# Editing an antibody Fv against a DUF2203 protein

The target was a DUF2203 domain-containing protein from Bacillales: MDVRLFTLAEANALLPELKIQLARLQALVRELEHRLEALHLKKKEYRKRKHAGSGGRPEYGTEDPFFLDESRIEFLRMEAELIIGNFKRNGVLLKSVFPGLLDFPSVVDGKQVLICWKEGEERATCYHGWHDGYQGRRPHPDA

The starting Fv, with its heavy chain (HC) and light chain (LC) each numbered sequentially: VH: QVQLVQSGAEVKKPGASVKVSCKAFGYTFTDGFIHWVRQAPGQGLEWVGWINPTYGDTNYAQKFQGRVTMTRDTSISTAYMELSRLRSDDTAVYYCARSDGILMDFRIWGQGTMVTVSS VL: DIQMTQSPSSVSASVGDRVTIACRASESVRFRLNWYQQRPGKAPQLLIYAGSIRASGVPSRFSGSGSGTDFTLTINSLQPEDFATYYCQQVNPYSSTFGGGTKLEIK

Here is the predicted structure of the unmutated complex.
């Protein structure tokens, strides 16, 4: 698959919208994790109440007492995947969610590289090779 | 409709290599990681590694470092696993599976590819 | 590496029974624990993800619980089609480990 190539200016022009999408994704992941912990605790309490009231008998029947909770978690998961898809559709590589780390395919000195932005930085100013990662990044010549 | 379809069974001699393919249907191939999992006859599941179809980067279980290579061709939505220097204890069914990027659950599995290594 | 210890390695039970399978991680995996069912000759199928969430289409007689290091899969009112091998799996962004499996045989 051919990748979209960015100049530094093009990457920085797209960055404000990507920051909004990243913040949305981060909020969804935080809520997902919160709901998973809440559901774990809810199931733990349900088992304790069931043992106290029923002498430990298994639950029977067709009712699913956690269906709505589980459905909400699955919905949040699907929303998160759609937002991740927005980065890919823009040709942007989402390398990390916490902290946010975005790579933009580019060319510097005739070599294919990745323009790199980390959450907390005002603009993208660095690049690295495809195999160097964030640790190998260096100032972009057009920065 | 969403599915992973693997290449057919292989019979190999010790010391050879095998390359198994895994073609994705019904979804955007770059959405999620492709994992490879093997199962020797009568044994449990053993994770081999993953490839990220978006970036082409990989991570292999330590046991397979140096012998396994995972690649992909996004133009045909296909992932590959190549295992070299085959031994008789590499005889197994090799599965590919897609993971969700957020929760890392393997929702979609290929049908498996039997690789038999015998002299 | 996170080691996953699954017990028992096999269990025999009758239709209608309640069966519990345990899985222990060598270190906390929080909620990053999945359960799979594998029927003979078939690929594994996801049953439970995130420690406790049933996958779409999984009967309510299957339930998962646990967090951290200790997890269980419970099958209430065992059915003939539940004869299979069950695997737990820990996941993290970089790797995965399966438990050794539990073979469920119907008496």
């Amino acid at each position: 698959m051919d990748v979209r190539l960015f100049t530094l200016a093009e990457a920085n022009a797209l960055l404000p919208e990507l920051k909004i999408q990243l913040a949305r994704l981060q909020a969804l992941v935080r809520e997902l994790e919160h709901r998973l912990e809440a559901l774990h605790l809810k199931k733990k309490e349900y088992r304790k109440r069931k043992h106290a009231g029923s002498g430990g008998r298994p639950e029977y029947g067709t009712e699913d007492p956690f269906f709505l909770d589980e459905s909400r978690i699955e919905f949040l998961r699907m929303e998160a995947e759609l937002i991740i898809g927005n980065f890919k559709r823009n040709g942007v590589l989402l390398k990390s969610v916490f902290p946010g780390l975005l790579d933009f395919p580019s060319v510097v000195d005739g070599k294919q590289v990745l323009i790199c932005w980390k959450e907390g930085e005002e603009r993208a100013t660095c690049y690295h090779g495809w195999h160097d990662g964030y640790q190998g990044r260096r100032p972009h010549p057009d920065a | 409709q969403v599915q992973l379809v693997q290449s057919g069974a292989e019979v190999k001699k010790p010391g050879a290599s095998v390359k198994v393919s895994c073609k994705a249907f019904g979804y955007t191939f770059t959405d999620g990681f492709i994992h490879w999992v093997r199962q020797a006859p009568g044994q449990g599941l053993e994770w081999v590694g993953w490839i990220n179809p978006t970036y082409g980067d990989t991570n292999y279980a330590q046991k397979f470092q140096g012998r396994v290579t995972m690649t992909r061709d996004t133009s045909i939505s296909t992932a590959y696993m190549e295992l070299s220097r085959l031994r008789s204890d590499d005889t197994a069914v090799y599965y590919c599976a897609r993971s969700d990027g957020i929760l890392m659950d393997f929702r979609i599995w290929g049908q498996g590819t039997m690789v038999t290594v015998s002299s | 590496d996170i080691q996953m210890t699954q017990s028992p390695s096999s269990v025999s039970a009758s239709v209608g029974d309640r069966v519990t399978i345990a899985c222990r991680a060598s270190e906390s995996v929080r909620f990053r624990l999945n359960w799979y069912q594998q029927r003979p000759g078939k690929a594994p199928q996801l049953l439970i993800y995130a420690g406790s969430i049933r996958a779409s289409g999984v009967p309510s007689r299957f339930s998962g619980s646990g967090s951290g290091t200790d997890f269980t899969l419970t099958i209430n009112s065992l059915q003939p089609e539940d004869f299979a091998t069950y695997y737990c799996q820990q996941v993290n962004p970089y790797s995965s480990t399966f438990g050794g499996g539990t073979k469920l045989e119907i008496k």

All structures and changes in binding described here were computed, not measured.

## The CDR-L2, CDR-H2 and CDR-L1 contacts

The first trial, LC S52Y, replaced a serine that lay against target K43 and hydrogen-bonded to it through the backbone. The edit was expected to reduce affinity, so the starting design remained the baseline. The variant could not be placed reliably on the target, perhaps because tyrosine was too bulky for so close a contact.

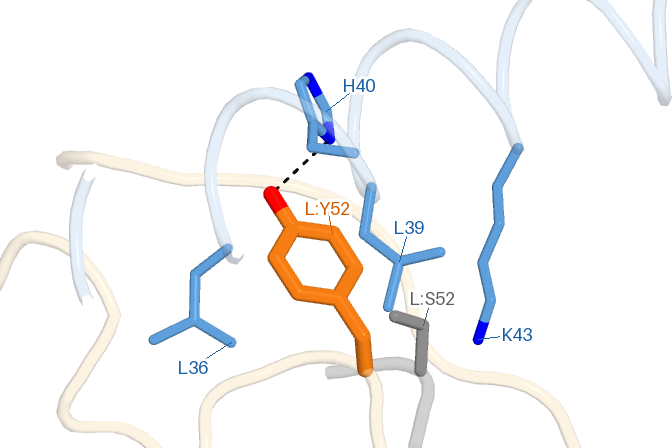
LC S52Y beside target L36, L39, H40 and K43, with the old side chain gray, the new one orange and target residues blue. Here and below, any dashes link polar atoms that lie close in one sampled model; a bond that most other predictions lack is treated as absent in the text.

HC T54N changed a CDR-H2 threonine that only grazed target K88. Predicted affinity stayed about level, and the edit was dropped. Asparagine rested against that lysine and HC T30 gained a hydrogen bond to it, but HC T74 lost touch with target M1, possibly an even trade.

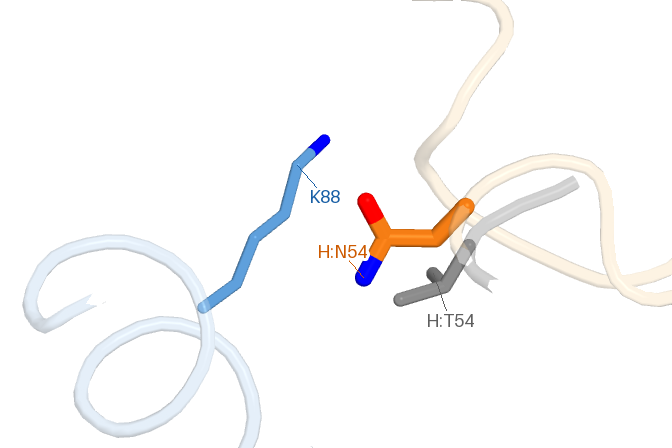
HC T54N next to target K88.

In CDR-L1, LC F31M removed a ring that leaned on target E33 and L36. This variant was expected to be a weaker binder. Its contacts were uncertain, but a flexible methionine may have covered the helix surface less well than a flat ring.

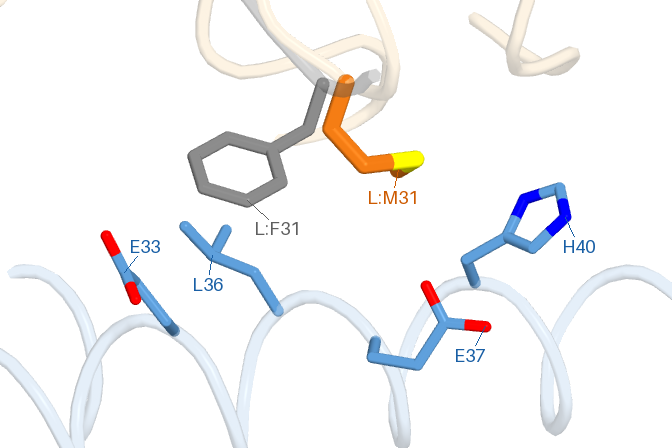
LC F31M overlaid on the baseline pose, near target E33, L36, E37 and H40.

## The tip of CDR-H3

HC L103Q altered a leucine that nestled against target L32 and R77. It was expected to reduce affinity. No dependable complex emerged; a polar amide probably suited the target's leucine and the hydrocarbon stem of its arginine poorly.

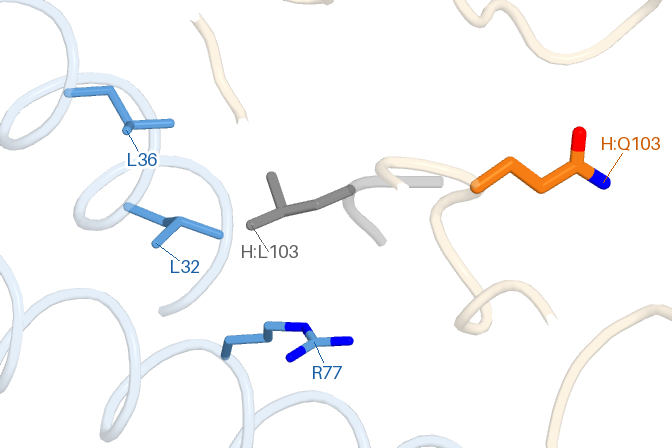
HC L103Q overlaid on the baseline pose, with target L32, L36 and R77.

Next door, HC I102M replaced an isoleucine touching target A80 and I84. A weaker binder was expected, and the baseline stood. The model settled on no clear arrangement. Since both residues are hydrophobic, the cost may have come from methionine's different shape and greater flexibility.

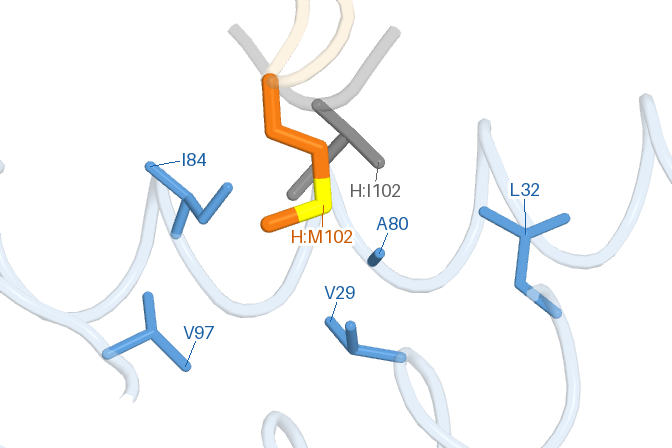
HC I102M among target V29, L32, A80 and I84.

## Around target K88 and E81

HC T54Y returned to the threonine at the fringe of target K88. The edit was expected to enhance affinity greatly, and this variant became the baseline. Tyrosine lay along the lysine and hydrogen-bonded to its backbone, probably filling space that threonine could not reach. The Fv also shifted: LC S52 and S67 gained hydrogen bonds to target K43 and H40, respectively, while some LC packing against target E33 and L36 disappeared.

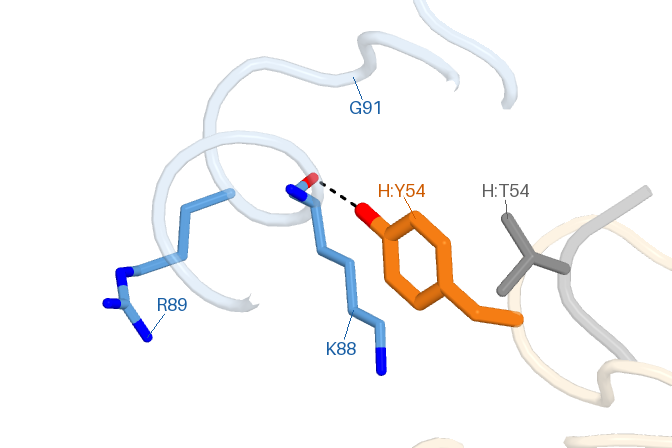
HC T54Y beside target K88, R89 and G91.

In CDR-H3, HC G101F added a side chain where glycine had offered only a backbone hydrogen bond to target E81. The result was expected to be a stronger binder and was carried forward. Phenylalanine kept that bond and pressed against target E81 and I84, while the backbone of HC I102 also bonded to the glutamate. Covering more of the helix likely helped.

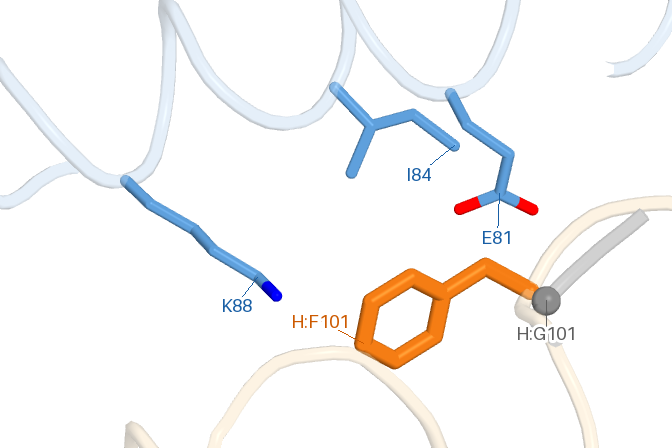
HC G101F with target E81, I84 and K88.

HC Y54F took the hydroxyl off the tyrosine that contacted target K88 and bonded to its backbone. Little change in affinity was expected, so tyrosine stayed. Phenylalanine lost the hydrogen bond but still met the lysine and also touched target M1, suggesting that the ring mattered more than the hydroxyl.

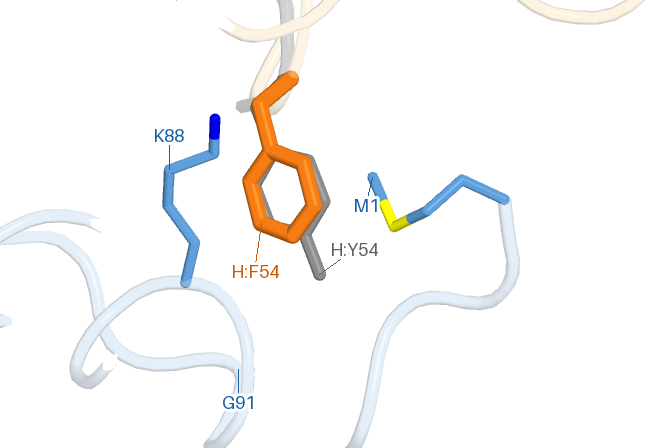
HC Y54F near target M1, K88 and G91.

## CDR-H3 and CDR-L1 on the target helices

HC I102E put a charge in place of the isoleucine, which now touched target R77, A80, E81 and I84. It was expected to reduce affinity sharply. No trustworthy pose was found, but burying a carboxylate among nonpolar groups and near target E81 was probably costly.

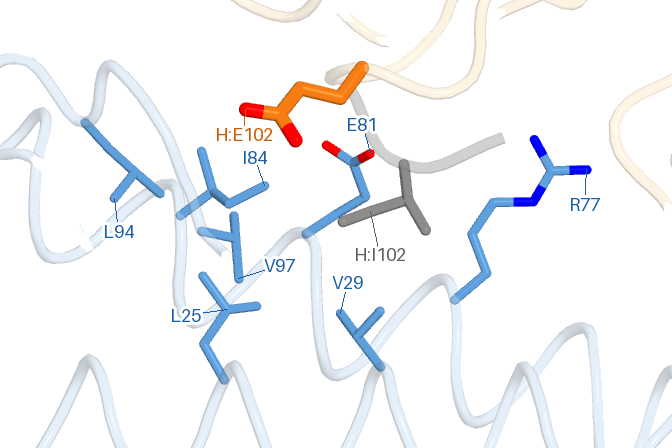
HC I102E overlaid on the baseline pose, among target V29, R77, E81 and I84.

HC D100S removed an aspartate that formed a salt bridge with target R77 but sat near the like charge of target E81. Affinity was expected to hold about steady, and aspartate was retained. Serine touched only the glutamate, HC D105 also lost its bridge to target R77, and LC R54 gained one to target E70. Lost attraction may have been offset by this new pairing and by relief from repulsion.

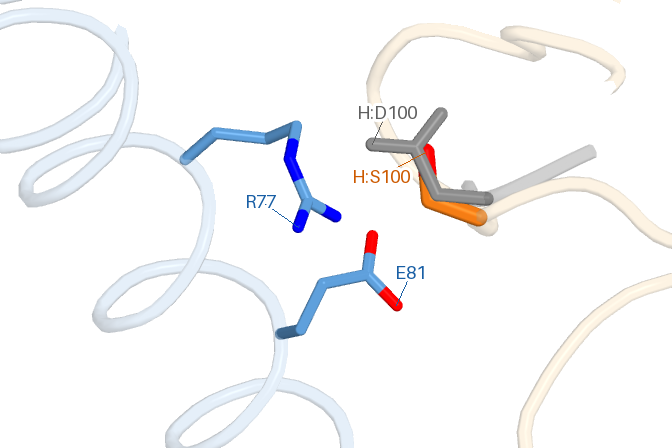
HC D100S beside target R77 and E81.

LC R30N exchanged a CDR-L1 arginine that was salt-bridged to target E33. The variant was expected to bind about as well as the baseline and was set aside. Asparagine hardly reached the glutamate, so the bridge seemed to add little, as is common where water competes for the charges.

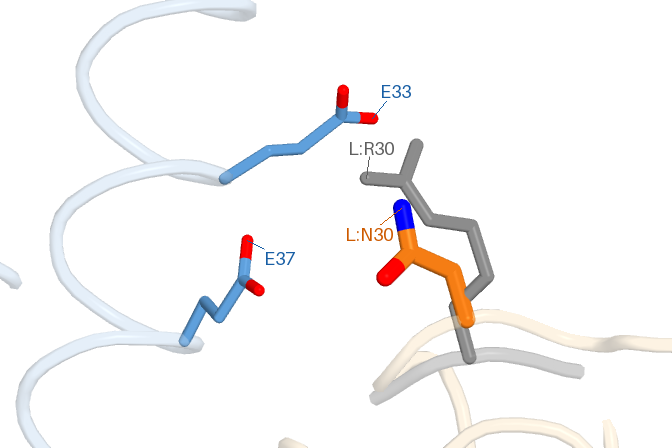
LC R30N near target E33 and E37.

HC I102N placed a neutral amide where isoleucine met target R77, A80, E81 and I84. A much weaker binder was expected. Its position on the target was unresolved, but together with the glutamate result it suggested that polarity, even without charge, was unwelcome here.

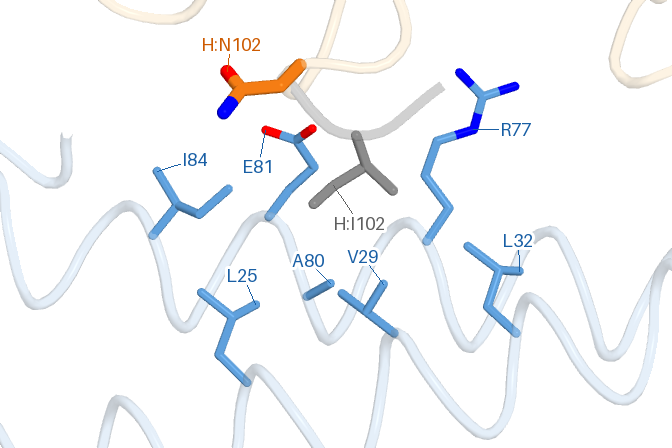
HC I102N overlaid on the baseline pose, with target R77, A80, E81 and I84.

HC L103D swapped the leucine lying against target L32 and R77 for a short acid. The edit was expected to reduce affinity severely. Modelling gave no reliable contacts; any attraction to the arginine apparently could not make up for the lost hydrophobic packing.

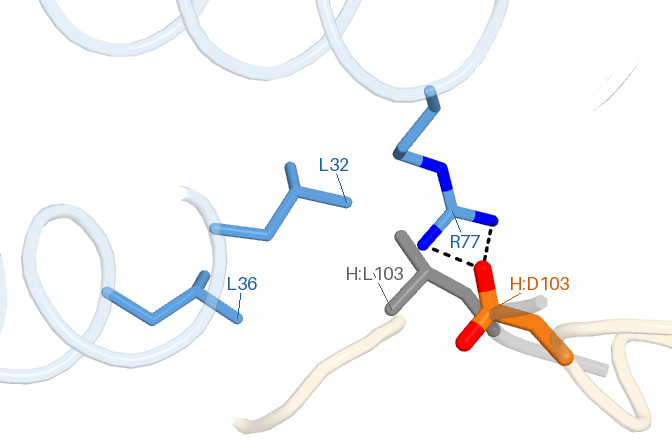
HC L103D beside target L32, L36 and R77.

HC I102F brought a ring to the isoleucine's site against target R77, A80, E81 and I84. Expected affinity was essentially unchanged, and isoleucine remained. Phenylalanine traded target R77 for V29 and kept the other contacts. Elsewhere the LC gained contacts while the HC lost some, including the hydrogen bond from HC Y54. The site seemed to accept either a branched or an aromatic hydrophobe.

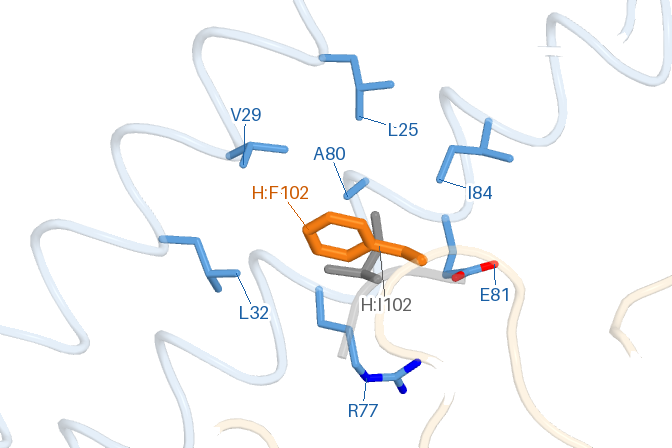
HC I102F among target V29, R77, A80, E81 and I84.

## CDR-H2 and the target strand

HC Y55T shortened a tyrosine that rested on target V92 and L93 and hydrogen-bonded to the valine's backbone. This edit was expected to enhance affinity and was kept. Threonine still touched target L93, while HC Y54 took over the backbone bond and also reached that leucine. HC D57 met target K95, although HC T30 lost its backbone bond to target K88. The smaller residue may have let its neighbours settle closer to the strand.

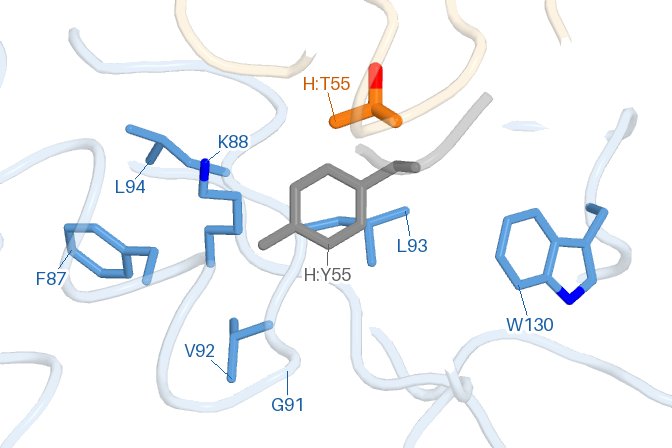
HC Y55T near target K88, V92, L93 and W130.

## The whole interface

The best design combined HC T54Y, Y55T and G101F and was expected to be a far stronger binder than the start: VH: QVQLVQSGAEVKKPGASVKVSCKAFGYTFTDGFIHWVRQAPGQGLEWVGWINPYTGDTNYAQKFQGRVTMTRDTSISTAYMELSRLRSDDTAVYYCARSDFILMDFRIWGQGTMVTVSS VL: DIQMTQSPSSVSASVGDRVTIACRASESVRFRLNWYQQRPGKAPQLLIYAGSIRASGVPSRFSGSGSGTDFTLTINSLQPEDFATYYCQQVNPYSSTFGGGTKLEIK

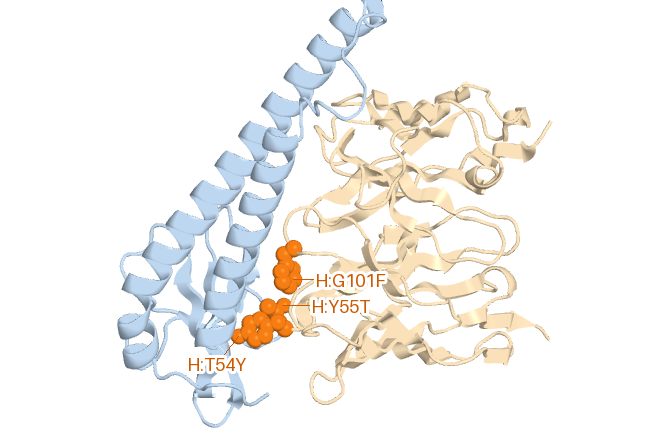
The final complex, with the target pale blue, the binder pale orange and side chains that differ from the start as orange spheres.

The predictions favored a hydrophobic CDR-H3 tip against the target helices: phenylalanine at HC 101, isoleucine or phenylalanine at HC 102, and leucine at HC 103. In CDR-H2, they favored an aromatic ring at HC 54 against target K88, paired with the smaller threonine at HC 55 against target L93. They also preferred phenylalanine to methionine at LC 31 and serine to bulky tyrosine at LC 52.

The salt bridges of HC D100 and LC R30 could each be given up at little predicted cost. The choices to avoid were methionine at HC 102 and, above all, polar or acidic side chains at HC 102 and 103.